Interviewer: The target is an Lrp/AsnC family transcriptional regulator, and the binder is a nanobody, numbered sequentially along its chain.

Target sequence: MRLAYVLINCDIGKETAVLEELRRTQGVVEAHLLYGVYDVIAKVVGSSDEELRTIVVERIRRIPGVRHTLTMPVVE

Starting nanobody: EVQLVESGGGLVQPGGSLRLSCAASGFTFSIYAMSWVRQAPGKGLEWVAVIDEDVSFTDYVDSVKGRFTISRDNAKKSLYLQMNSLRAEDTAVYYCARIFIDGSGGEGLGFDVRGQGTLVTVSS

Here is the predicted structure of the unmutated complex.
């Protein structure tokens, strides 16, 4: 089991819509609005590093309104 | 074993250029956002630049914008910093870092700095 936090920057006015889509995205276990440089943070769980990448690249980044993301894997 | 090995530093005159490299091994490079940080003599660490795992976003500290370019090659597991128009205040040891969350205690954000760094000296 591999965990990561993903910082998400959104198009202006899309933050709530992105948050709602994140909460329906397979592999996203938590998502919260932020204020500051980044708009949303998501906690992501996958079975492998490859699945974490798939969740971010193929699911999160495909959500309409997502401008860019930064992935911060959890290291123990 | 996770390794980050910096190279490409040297002595250069103001206005000059250098290209730093960081070779990564022992982890899945392509899932980490990566950063360059630097430490000037007698100072703390300063964040310089960040790049996401797929080269779709970069950002820089204001003092280097327009002069430095961060890049990466995931196939070669390498991170780069092109430094142009160097100034004396850029003199520092430069480290590459992976951005991670420390899961061993309370979850906290970290810059994983573990290489020896590469010294950049900008002097007349």
């Amino acid at each position: 089991m591999r965990l990561a936090y993903v910082l998400i920057n959104c198009d202006i006015g899309k933050e709530t819509a992105v948050l709602e889509e994140l909460r329906r995205t397979q592999g996203v276990v938590e998502a919260h609005l932020l204020y500051g440089v980044y708009d949303v943070i998501a906690k992501v769980v996958g079975s492998s590093d490859e699945e974490l990448r798939t969740i971010v690249v193929e699911r999160i980044r495909r959500i309409p309104g997502v401008r860019h993301t930064l992935t911060m894997p959890v290291v123990e | 074993e996770v390794q980050l090995v910096e190279s490409g530093g040297g002595l250069v005159q103001p206005g000059g250029s250098l290209r730093l490299s960081c070779a990564a091994s022992g982890f899945t490079f392509s899932i980490y956002a990566m950063s360059w940080v630097r430490q000037a003599p007698g100072k703390g660490l300063e964040w310089v630049a960040v790049i996401d795992e797929d080269v779709s976003f970069t950002d820089y500290v204001d003092s280097v914008k327009g002069r430095f370019t961060i890049s990466r090659d995931n196939a070669k597991k390498s991170l780069y910093l092109q430094m142009n128009s160097l100034r004396a205040e850029d003199t520092a040891v430069y480290y590459c870092a992976r951005i991670f969350i420390d899961g061993s205690g309370g979850e906290g954000l970290g810059f994983d700095v573990r290489g020896q760094g590469t010294l950049v000296t900008v002097s007349s």

What is the site like?

Designer: It spans the target's strand from H68 to V75, nearby Y5, and helical residues including D49, R53 and R61. All structures and binding effects here are inferred by computation, not measured.

Interviewer: What happens when the nanobody takes I to D at position 31, Y to W at 32 and F to I at 57?

Designer: That is expected to reduce affinity greatly. The original residues lie against the target's D49, P73, V75, H68 and L70. Placing aspartate near D49 could cause repulsion, but the mutant has no reliable pose to check.

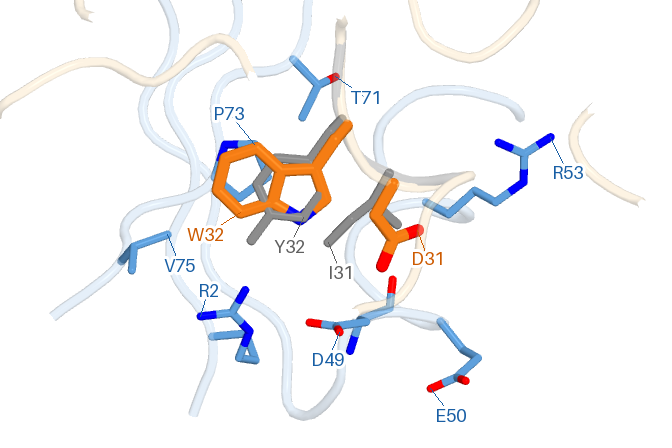
I to D at position 31 and Y to W at 32, overlaid on the earlier pose, with old side chains gray, new ones orange, and target residues including D49 and P73 blue. Only one of the repeated predictions is pictured each time, with dashes for its possible hydrogen bonds; the text goes by what most predictions agree on, which may be fewer bonds.

Interviewer: And I to H at position 31 with F to N at 57?

Designer: Expected affinity again falls sharply. Polar groups replace hydrophobic contacts with the target's P73 and L70, a plausible cost, though the new arrangement is uncertain.

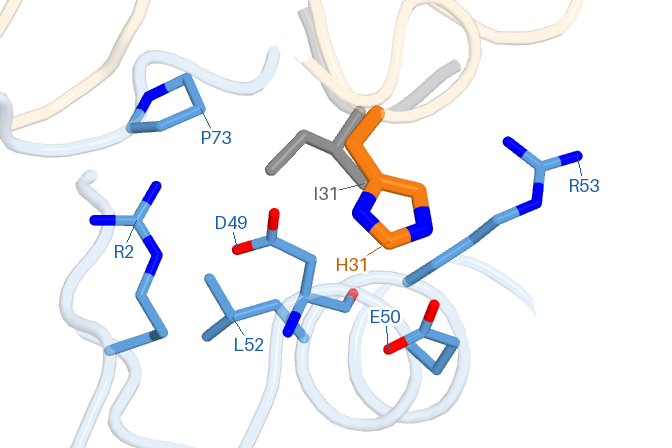
I to H at position 31, overlaid on the earlier pose near target D49 and P73.

Interviewer: What about D to G at position 52, G to M at 103 and E to P at 107?

Designer: A large reduction in affinity is predicted. The originals provide a salt bridge to target R61 and hydrogen bonds to V75 and Y5. Without a dependable pose, their fate is unknown.

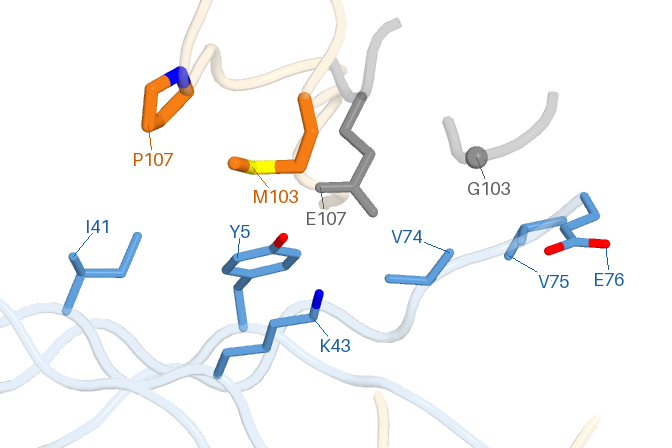
G to M at position 103 and E to P at 107, overlaid on the earlier pose near target Y5 and V75.

Interviewer: F to L at position 57 with I to V at 99?

Designer: This pair is expected to reduce affinity. Smaller side chains may cover the target's H68, L70 and M72 less well, although the mutant cannot be placed reliably.

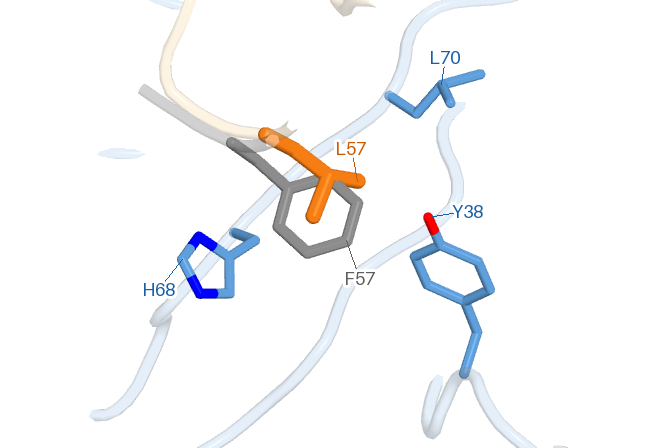
F to L at position 57, beside target H68 and L70.

Interviewer: I to H at position 51, F to V at 57 and I to L at 101?

Designer: Predicted affinity drops steeply. Binder I51 only grazes the target, but F57 covers target L70, and I101 rests on target Y5, M72 and V74. No trustworthy pose reveals which change matters.

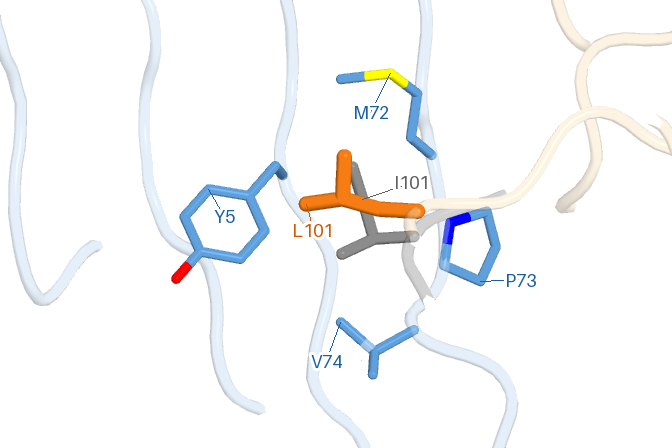
I to L at position 101, beside target Y5, M72 and V74.

Interviewer: How about V to G at position 55, F to V at 100 and I to V at 101?

Designer: These are expected to enhance affinity, making this mutant the incumbent, the design that later changes build on and are compared with. Both valines preserve the earlier strand contacts, and position 55 still has no steady partner. Binder Y32 gains a hydrogen bond to target R2, but polar links to target R53 and Y5 disappear, so the contacts don't clearly explain the gain.

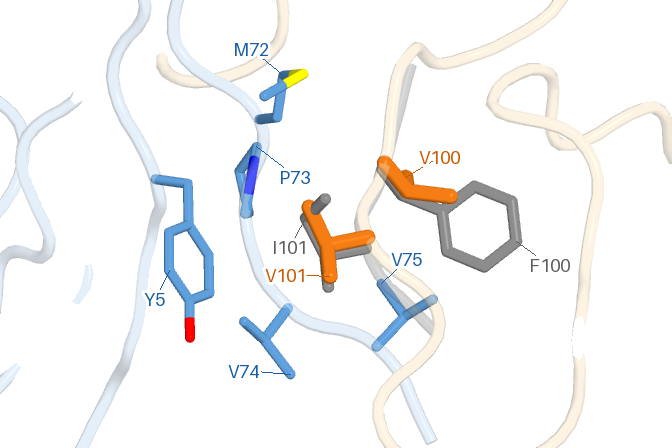
F to V at position 100 and I to V at 101, along target M72 to V75.

Interviewer: E to D at position 53, F to L at 57 and G to R at 108?

Designer: Affinity is expected to fall greatly. Binder D53 keeps the salt bridge to target R61 but loses glutamate's hydrogen bonds to T71. Binder L57 leaves target H68, and R108 finds no steady partner. A looser hold on the strand may be responsible.

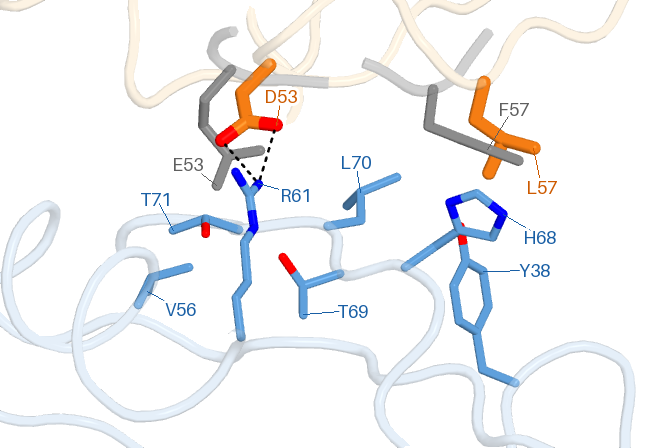
E to D at position 53 and F to L at 57, near target R61, H68 and T71.

Interviewer: I to L at position 31, F to L at 57 and G to L at 103?

Designer: The prediction is reduced affinity. Binder L31 reaches more of the helix and L57 still meets target H68. However, position 103 trades its backbone hydrogen bond with target V75 for contact with V74, which may outweigh the added packing.

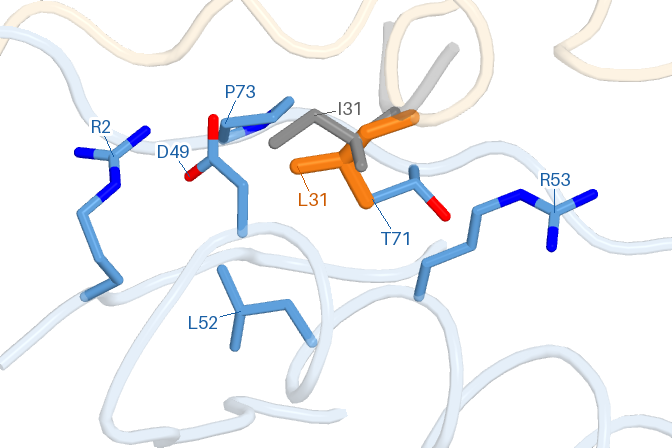
I to L at position 31, among target D49, L52 and R53.

Interviewer: Suppose I to L at position 31 comes with I to G at 99?

Designer: That is also expected to reduce affinity. Binder L31 gains helix contacts, but glycine removes the side chain resting on target M72. The pose shifts and binder V101 loses target Y5 and M72, suggesting that I99 supports CDR3.

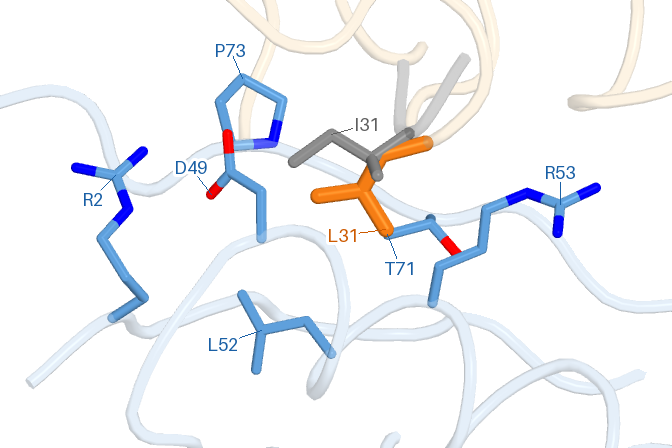
I to L at position 31, near target L52, R53 and T71.

Interviewer: T to K at position 28, Y to W at 32 and V to Q at 100?

Designer: Modelled affinity is far lower. Hydrogen bonds to the target's D49 and R2 vanish, and glutamine gives up the contact with target V75. Binder V101 also loses its backbone bond to target P73, so strand pairing probably suffers.

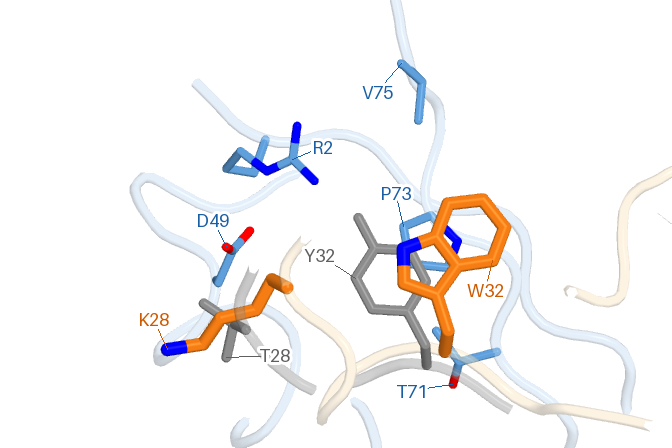
T to K at position 28 and Y to W at 32, near target R2, D49 and P73.

Interviewer: And T to L at position 28 with S to E at 56?

Designer: Together they are expected to enhance affinity, and both enter the incumbent. Leucine trades a hydrogen bond to target D49 for packing across D49 and E50. Glutamate forms a salt bridge with target R61, which serine hardly reaches. Either could account for the gain.

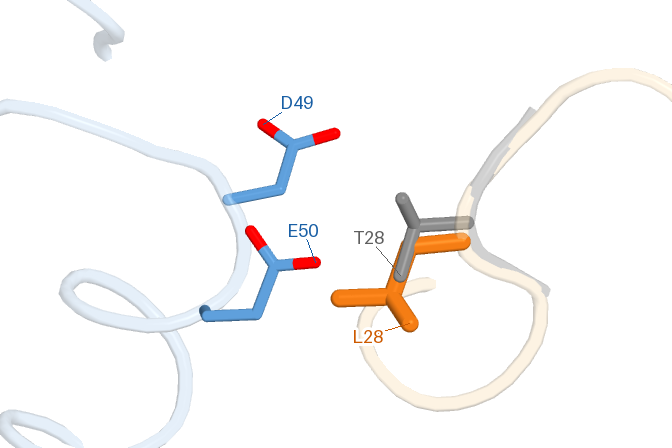
T to L at position 28, beside target D49 and E50.

Interviewer: E to V at position 53, D to Q at 54 and V to Y at 101?

Designer: This mutant is expected to reduce affinity severely. Removing both carboxylates costs salt bridges to the target's R53 and R61, plus hydrogen bonds to T71. Tyrosine keeps valine's packing but loses the backbone bond to target V75, perhaps through its bulk.

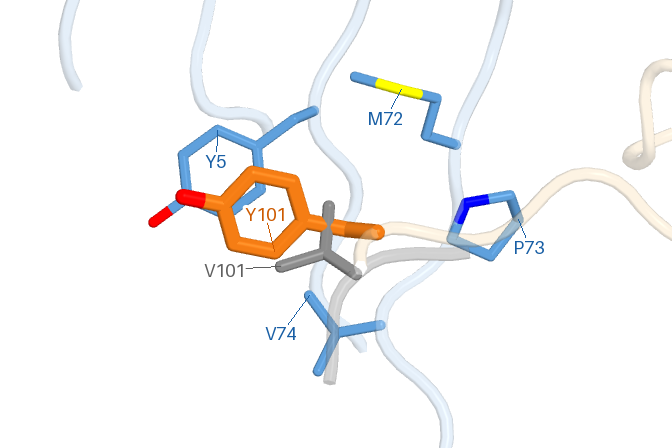
V to Y at position 101, beside target Y5, M72 and V74.

Interviewer: S to N at position 30, V to T at 101 and L to I at 109?

Designer: Expected affinity declines. All three keep their contacts, and isoleucine adds target L7. Yet binder A33 and G103 lose their backbone bonds to the strand, so the cost may be indirect.

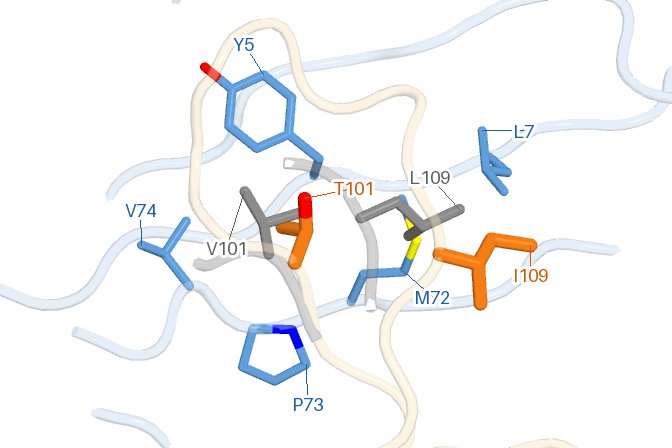
V to T at position 101 and L to I at 109, near target Y5, L7 and M72.

Interviewer: What of L to T at position 28, D to I at 52 and V to F at 100?

Designer: They are predicted to reduce affinity. Threonine regains its hydrogen bond to target D49 but leaves E50, while phenylalanine still meets target V75. Isoleucine exchanges the salt bridge to target R61 for contact with L70. Thinner helix packing or the lost charge could be responsible.

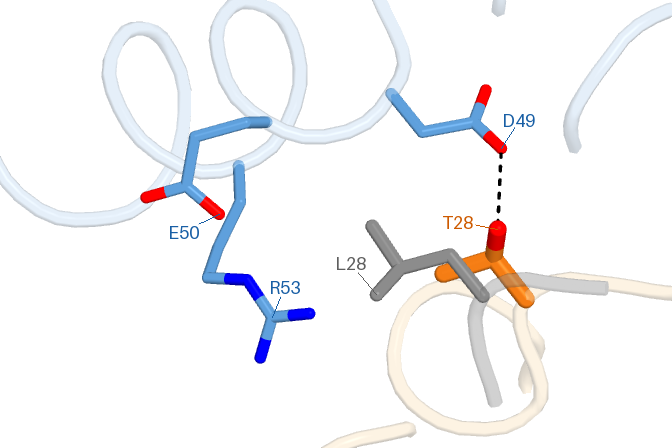
L to T at position 28, near target D49, E50 and R53.

Interviewer: I to L at position 31, Y to I at 32 and E to D at 107?

Designer: Lower affinity is expected. Binder I32 still touches target P73, but L31 does not. Aspartate loses glutamate's hydrogen bond to target Y5, possibly because it is too short.

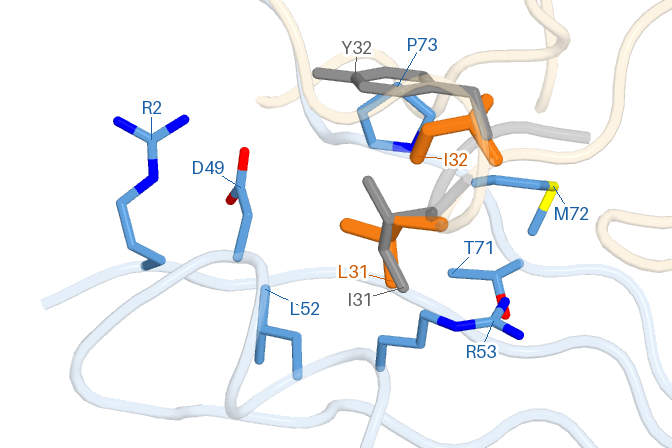
I to L at position 31 and Y to I at 32, near target D49, R53 and P73.

Interviewer: And I to L at position 31, D to S at 52 and E to D at 53?

Designer: These are expected to enhance affinity greatly, and all are kept. Leucine retains isoleucine's partners, while serine lies against target L70 instead of bridging to R61. Binder D53 holds both target R61 and the T71 hydrogen bonds that it loses in the earlier mutant. Serine may relieve crowding among acidic side chains, but no mutant isolates it.

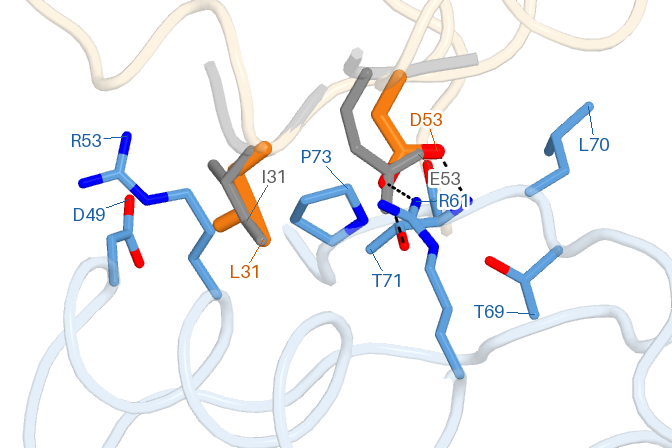
I to L at position 31 and E to D at 53, near target R53, R61 and T71.

Interviewer: Which design comes out best overall?

Designer: This incumbent, with predicted affinity far above the start. It carries L28, L31, S52, D53, G55, E56, V100 and V101.

Final sequence: EVQLVESGGGLVQPGGSLRLSCAASGFLFSLYAMSWVRQAPGKGLEWVAVISDDGEFTDYVDSVKGRFTISRDNAKKSLYLQMNSLRAEDTAVYYCARIVVDGSGGEGLGFDVRGQGTLVTVSS

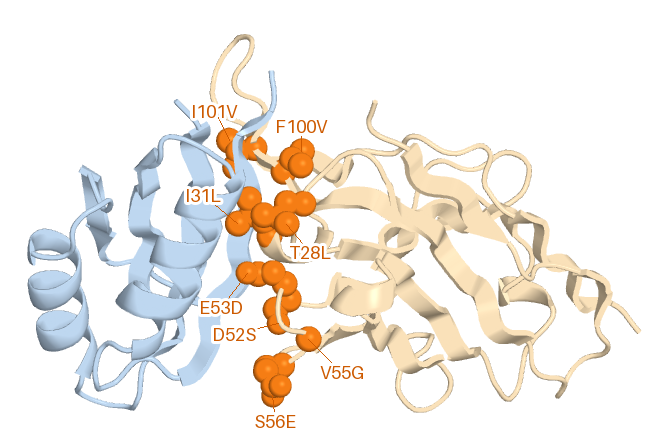
The final complex, with the target pale blue, the binder pale orange and side chains that differ from the start as orange spheres.

Interviewer: So what does this target want from a binder?

Designer: The predictions favor backbone pairing with its strand through binder A33, V101 and G103, flanked by hydrophobic side chains at 99, 100, 101 and 109. They favor aliphatic residues at binder positions 28 and 31 against the helix, and acids at 53 and 54 facing target R61, with 53 also hydrogen-bonding to target T71. Small S52 suits that combination.

They disfavor polar residues at binder position 31 and replacing Y32, F57, I99, G103 or E107. Those changes always come with others, so individual blame is uncertain. Context matters too: binder L31 and D53 each appear in losing mutants as well as in the best design.